The target is Dynactin subunit 1.

Target sequence: MSLQLGSRVEVTGKNVLGTVAYLGNTSFAVGKWVGIILDEPKGKNNGLVNGKQYFECDENCGLFVKQNQLTLIDESGNRIDLSSLETSTPASKLVTPKAGSRLSR

Starting binder sequence: MSKEIKKEIRKILKFLDKIYDIANDIIQILYQEYKSSSGSSKKELKKELKKFSKISDDLQDIIFFLMNLVNQ

In silico complex, binder last:
């Protein structure tokens, strides 16, 4: 089971819900990041970070976190733990969403 | 900003990345304990979760700020 764009999530420790709007690497930090549009203005951005627009939302509704900071919420409202270490993510994103050759040099 | 200063900032970023990962691991551990707890223990674990969540949040701010500096 893995995160997808549009996944409903809760940010562990912030007690706030949001929707996944970005998955992948970023230019502002190493590793894989998850961009969240929060239901409340408890975030840190509007989707624009260090001059690059990753997604679009109202100010302070955007937040970037690591995958292990999230709990998935399924269609029935059940919480699904992603906070454990990489336990069985066979559908991991080995291929980047933009395997675009023209955009990067 | 000088090349030498940027190099030192990148060293700081490496340590901050590790500390950030550890802070998030602690939050994970506390969350698992919180889920399986009850009564006054659960209330106390919720307070600790809040504290470490704030630490993680502040670490991210520092990381993003320093990355912006070196990328200018």
């Amino acid at each position: 089971m893995s995160l997808q764009l549009g996944s409903r999530v809760e940010v562990t420790g912030k007690n706030v819900l949001g929707t996944v709007a970005y998955l992948g690497n970023t230019s502002f930090a190493v590793g894989k990041w998850v961009g969240i549009i929060l239901d409340e203005p408890k975030g840190k951005n509007n989707g624009l970070v260090n001059g690059k627009q990753y997604f679009e939302c109202d100010e302070n509704c955007g937040l970037f976190v690591k995958q292990n900071q999230l709990t998935l919420i399924d269609e029935s409202g059940n919480r699904i733990d992603l906070s454990s270490l990489e336990t069985s993510t066979p559908a991991s994103k080995l291929v980047t969403p933009k395997a675009g050759s023209r955009l990067s040099r | 900003m000088s090349k030498e200063i940027k190099k030192e900032i990148r060293k700081i970023l490496k340590f901050l990345d590790k500390i950030y990962d550890i802070a998030n691991d602690i939050i994970q551990i506390l969350y698992q304990e919180y889920k399986s707890s009850s009564g006054s223990s659960k209330k106390e674990l919720k307070k600790e979760l809040k504290k470490f969540s704030k630490i993680s949040d502040d670490l991210q701010d520092i990381i993003f700020f320093l990355m912006n500096l070196v990328n200018q």

Every structure and effect described here is computed, not measured.

## Design 1

Is complex formation favoured or disfavoured by D17E, Y20K and F64L in the starting binder?

Prediction: Strongly disfavoured, so the start remains the reference. Binder D17 only grazes target V30, but Y20 lies against target W33 and K66 and hydrogen-bonds to Q69. Binder F64 nestles among target F28, W33, V49 and F64. The variant has no reliable pose. Losing two rings from this aromatic patch is a plausible cause, though no substitution is tested alone.

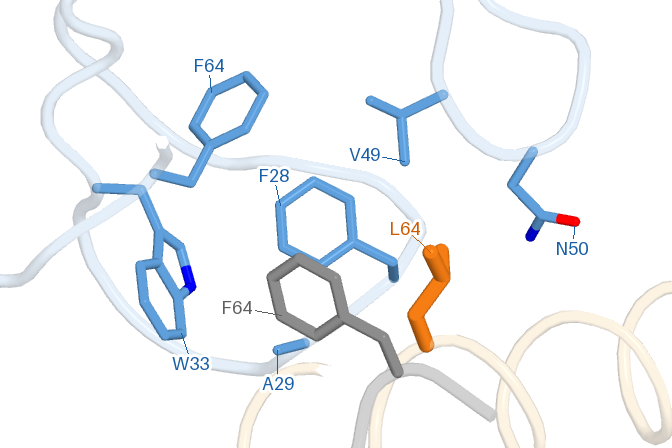
Binder F64L near target F28, W33, V49 and F64, with the old side chain gray, the new one orange and target residues blue. Throughout, dashed lines are the polar contacts of just the one model drawn; the text follows the consensus of the predictions, so the two can differ.

## Design 2

Which way does affinity move with Y31R, S53N and M67I?

Prediction: Downward. In the reference, binder Y31 rests on target T12, S53 hydrogen-bonds to the backbone of target G13, and M67 covers target F28 and A29. Three contact points change at once and no trustworthy pose emerges, so the cause stays open.

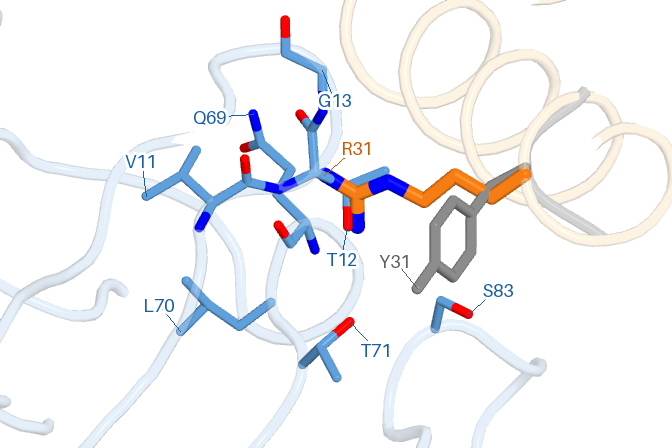
Binder Y31R, overlaid on the earlier pose, near target T12, G13 and Q69.

## Design 3

Is F15Y a gain, a loss or neutral for binding?

Prediction: Neutral, and it is not kept. Neither ring at this first-helix position touches the target steadily, so the added hydroxyl has no lasting partner there. Elsewhere, binder F64 loses contact with target F64 at no apparent cost.

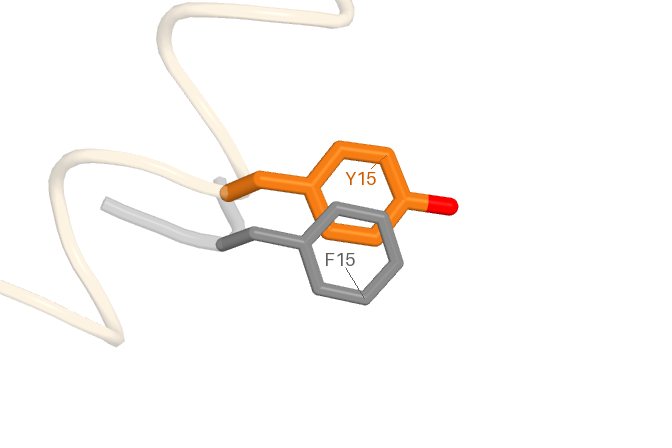
Binder F15Y, with no target residue close enough to draw.

## Design 4

Any binding penalty from N24D and I63Y?

Prediction: Yes, a large one. Binder N24 sits against target Q69, while I63 just brushes target A29. The variant cannot be placed with confidence. A new charge beside Q69 or a bulky ring beside A29 could each be responsible.

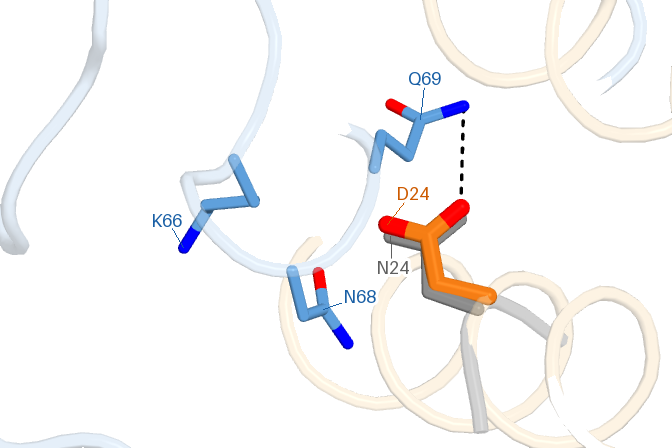
Binder N24D near target K66, N68 and Q69.

## Design 5

Is binding diminished by D25N, I27M and S56N?

Prediction: No, it is about the same, and the reference stands. The longer methionine at binder 27 keeps the contact with target T12 and also reaches Q69, with no net benefit. Binder positions 25 and 56 still only skim target N68 and Q69, respectively.

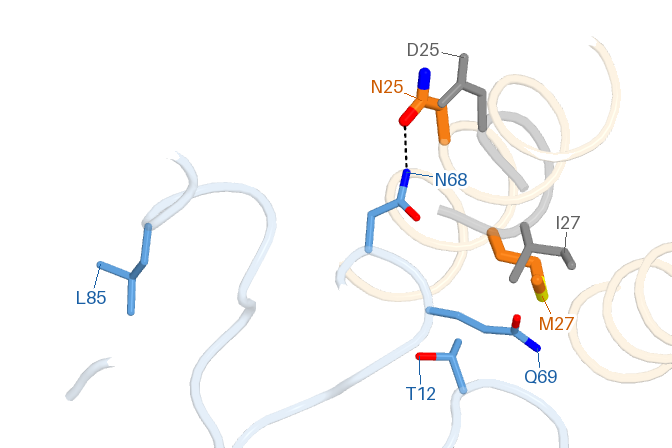
Binder I27M and D25N near target T12, N68, Q69 and L85.

## Design 6

True or false: F15Y with M67Q strengthens binding.

Prediction: True, and this becomes the reference. F15Y was neutral alone and still makes no steady contact, which points to M67Q in the second helix. Glutamine keeps methionine's contact with target F28 but releases A29, which binder F64 picks up. Binder K35 loses its salt bridge to target D81. A polar tip may suit this edge of the aromatic patch, but the contacts do not clearly explain the gain.

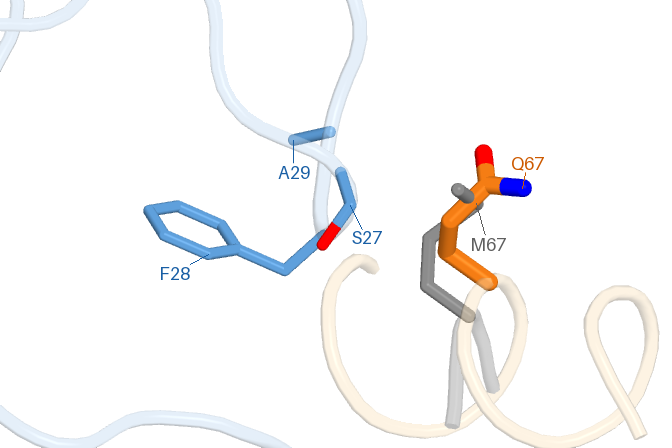
Binder M67Q near target S27, F28 and A29.

## Design 7

Do S53V and Q67Y favour or disfavour the complex?

Prediction: Neither, so the pair is set aside. Valine at binder 53 turns a glancing contact into packing against target G13 and K14. Tyrosine at 67 spreads from target F28 across S27, A29 and V30, while binder N71 loses its hydrogen bond to the S27 backbone. Gains and losses may be cancelling.

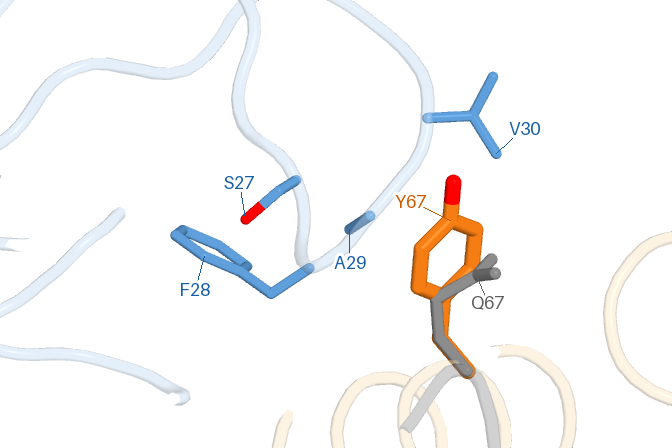
Binder Q67Y near target S27, F28, A29 and V30.

## Design 8

Where does D17Y take the affinity?

Prediction: Upward, giving a new reference. The short aspartate in the binder's first helix hardly reaches target V30 and K66. Tyrosine both packs against V30 and hydrogen-bonds to its backbone. This substitution comes alone, so the credit is clear. The likely reason is that tyrosine offers a nonpolar face for the valine and a polar group for the main chain.

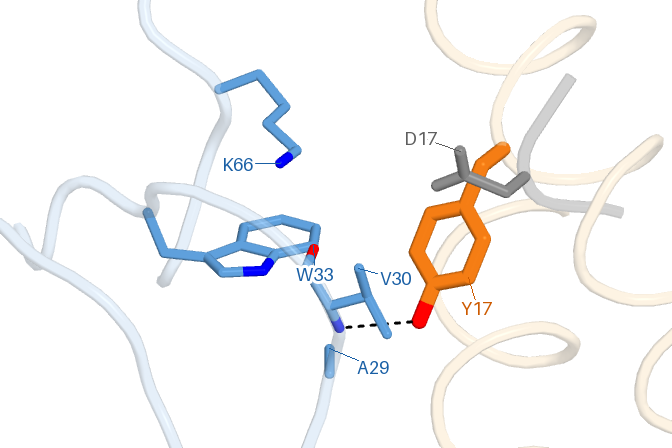
Binder D17Y near target A29, V30, W33 and K66.

## Design 9

Gain, loss or neutral: how does binding fare with Q28K and S53V?

Prediction: Gain, and both join the reference. Binder Q28 hydrogen-bonds to target T12 and the N68 backbone, whereas lysine only brushes target N68 and S83. Binder Q32 also loses its hydrogen bond to target D81. Meanwhile V53 again settles on target G13 and K14, and binder L49 now meets G13. Glycine has no side chain, so small nonpolar groups can approach closely. That packing may outweigh the lost bonds, though neither substitution is isolated.

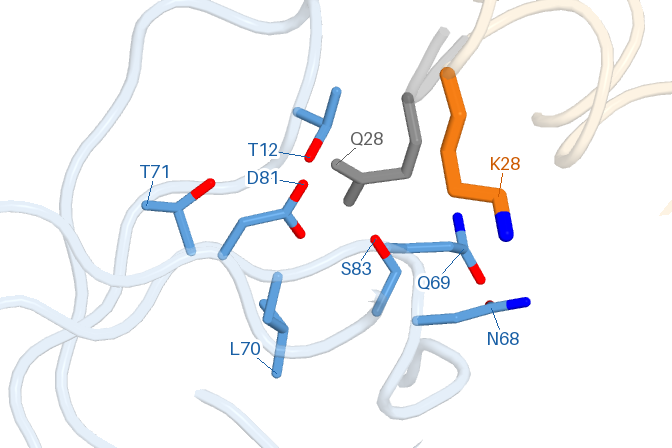
Binder Q28K near target T12, N68, D81 and S83.

## Design 10

Do K28R, L49F and F64Q carry a binding penalty?

Prediction: Yes, a heavy one. Binder R28 leans on target N68 and S83, and F49 stays on target G13. Binder position 64, however, gives up target F28, A29 and W33 for a hydrogen bond to the K44 backbone. The pose shifts: binder D21 gains a salt bridge to target K66, but Y17 loses target V30 and Y20 loses its bond to target Q69. As in design 1, the missing phenylalanine is a likely suspect, since glutamine is a poor match for an aromatic patch.

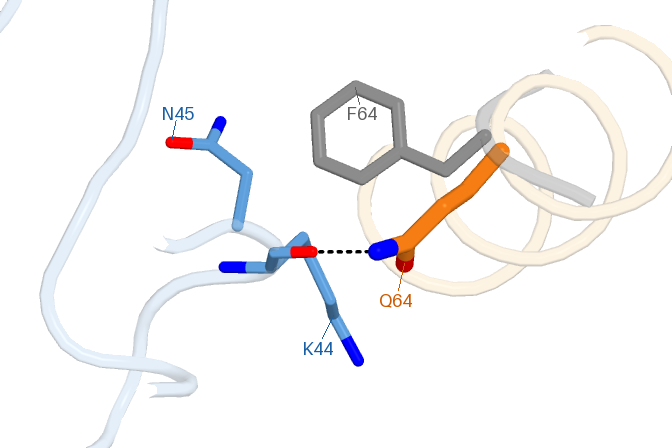
Binder F64Q near target K44 and N45, with the old binder overlaid on the new pose.

## Design 11

Is binding weaker with K14P, Q32N and N68P?

Prediction: No, it is enhanced, and this becomes the reference. Binder position 14 has no steady contact before or after, and 32 loses only a faint one with target D81. At 68, a hydrogen bond to target N50 gives way to proline packing on target F28, and binder Q67 gains target A29. Proline usually disrupts helices, but near the end of the second helix its ring may usefully cover F28. Its share of the gain is untested.

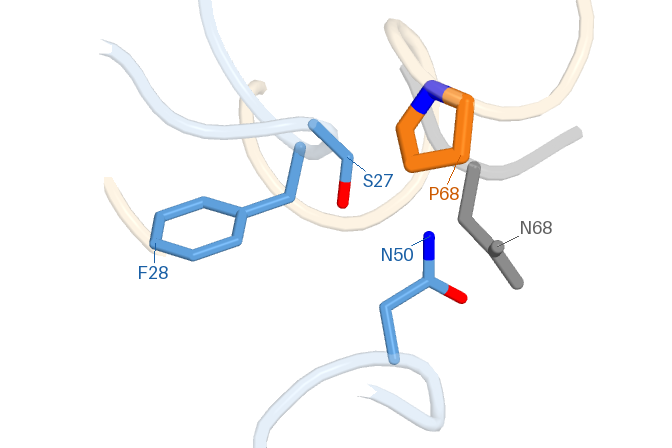
Binder N68P near target S27, F28 and N50.

## Design 12

True or false: Y17R with Y20A improves binding.

Prediction: False; binding gets much weaker, and no dependable pose remains. In the reference, binder Y17 holds target V30, while Y20 lies on target W33 and hydrogen-bonds to Q69. Flexible arginine and tiny alanine probably cannot replace rings that supply both packing and polar contacts.

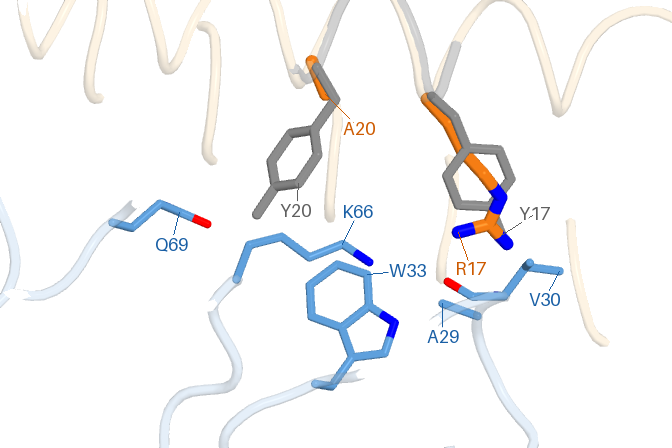
Binder Y20A and Y17R, overlaid on the earlier pose, near target V30, W33, K66 and Q69.

## Design 13

Is the complex favoured or disfavoured by I27V, K28R and Q67Y?

Prediction: Disfavoured. Binder V27 still touches target T12, and R28 keeps target S83 while adding a hydrogen bond to the N68 backbone. As in design 7, Y67 spans target S27 to V30 and binder N71 loses its bond to S27. That loss or the smaller side chain at 27 may matter, but the contacts do not settle it.

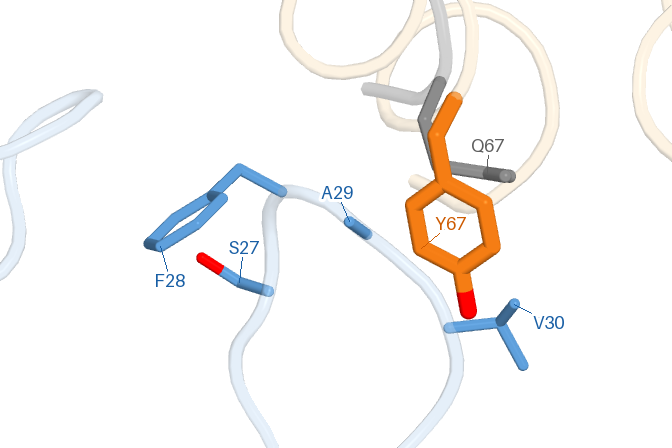
Binder Q67Y beside target S27, F28, A29 and V30.

## Design 14

How does affinity respond to D25N, K35R and K43R?

Prediction: It stays about level, and the reference is unchanged. Binder position 25 only skims target N68 with either side chain. Positions 35 and 43 keep their positive charge and still lack a steady target partner.

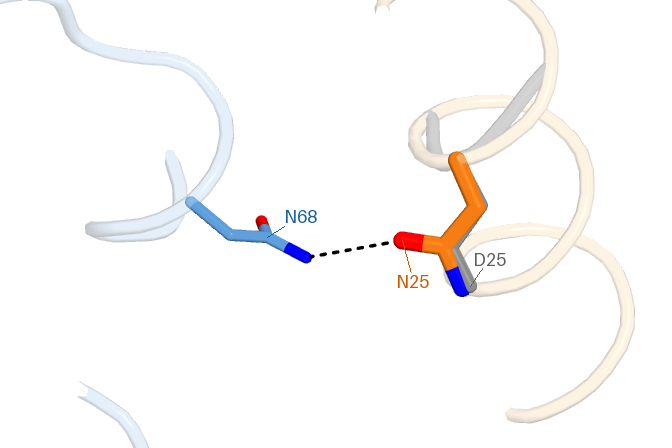
Binder D25N near target N68, with the old binder overlaid on the new pose.

## Design 15

Are D25H and P68G a gain, a loss or neutral for binding?

Prediction: A loss. Histidine at binder 25 drops a marginal contact with target N68. Glycine at 68 gives up target F28 and scarcely reaches N50, while binder Q67 lets go of target A29. This undoes the packing gained in design 11, suggesting that the proline matters, although D25H may contribute.

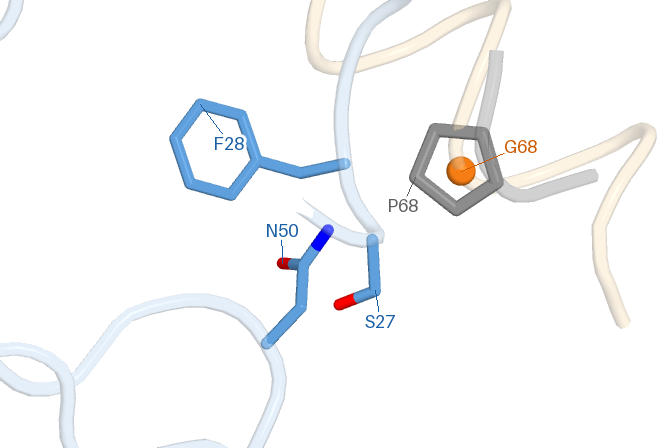
Binder P68G near target S27, F28 and N50.

## Design 16

Is there a binding cost to K18E and S37A?

Prediction: None, and no bonus either, so neither is kept. Binder 18, in the first helix, and 37, in the connecting loop, make no steady target contact before or after. That probably explains why even a charge reversal is tolerated.

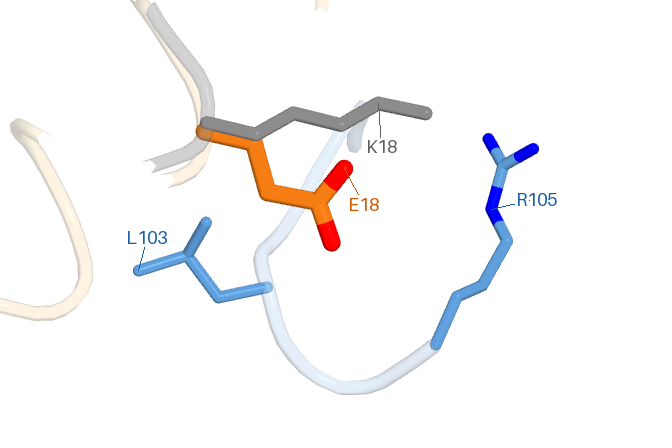
Binder K18E with target L103 and R105.

## What the target wants

Design 11 is the best overall, with a confidently modelled interface and far better predicted binding than the start. It carries K14P, F15Y, D17Y, Q28K, Q32N, S53V, M67Q and N68P.

Final binder sequence: MSKEIKKEIRKILPYLYKIYDIANDIIKILYNEYKSSSGSSKKELKKELKKFVKISDDLQDIIFFLQPLVNQ

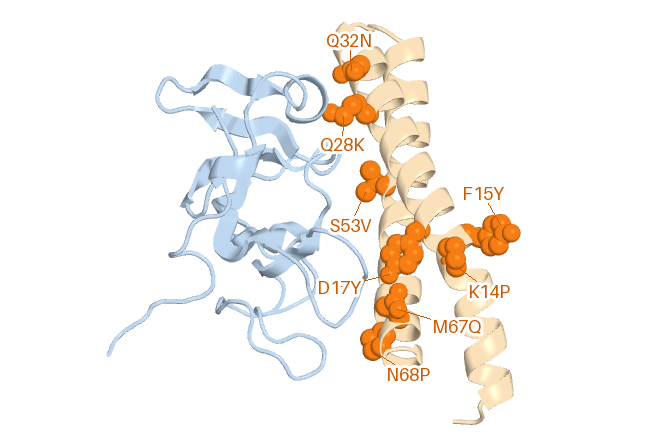
The final complex, with the target pale blue, the binder pale orange and side chains that differ from the start as orange spheres.

The predictions favour aromatic cover around target F28, V30 and W33. That means phenylalanine at binder 64, tyrosine at 20 to reach target W33 and Q69, and tyrosine at 17 for target V30, the only gain from a lone substitution. Binder Q67 and P68 suit the edge at target F28, with N71 bonding to the target S27 backbone.

Around target T12 to K14, the best model uses mostly nonpolar packing from binder I27, Y31, L49 and V53. Binder N24 and K28 rest on target Q69 and S83. The acidic binder D57 and D61 pair with target K14 and K44, and binder Q60 bonds to the target F64 backbone, though these three are never varied.

The predictions argue against removing the rings at binder 17, 20 and 64, and against glycine at 68 or pairing N24D with I63Y, although that evidence comes from combined substitutions. Extra contact alone is not enough, since neither design with tyrosine at 67 improves predicted binding.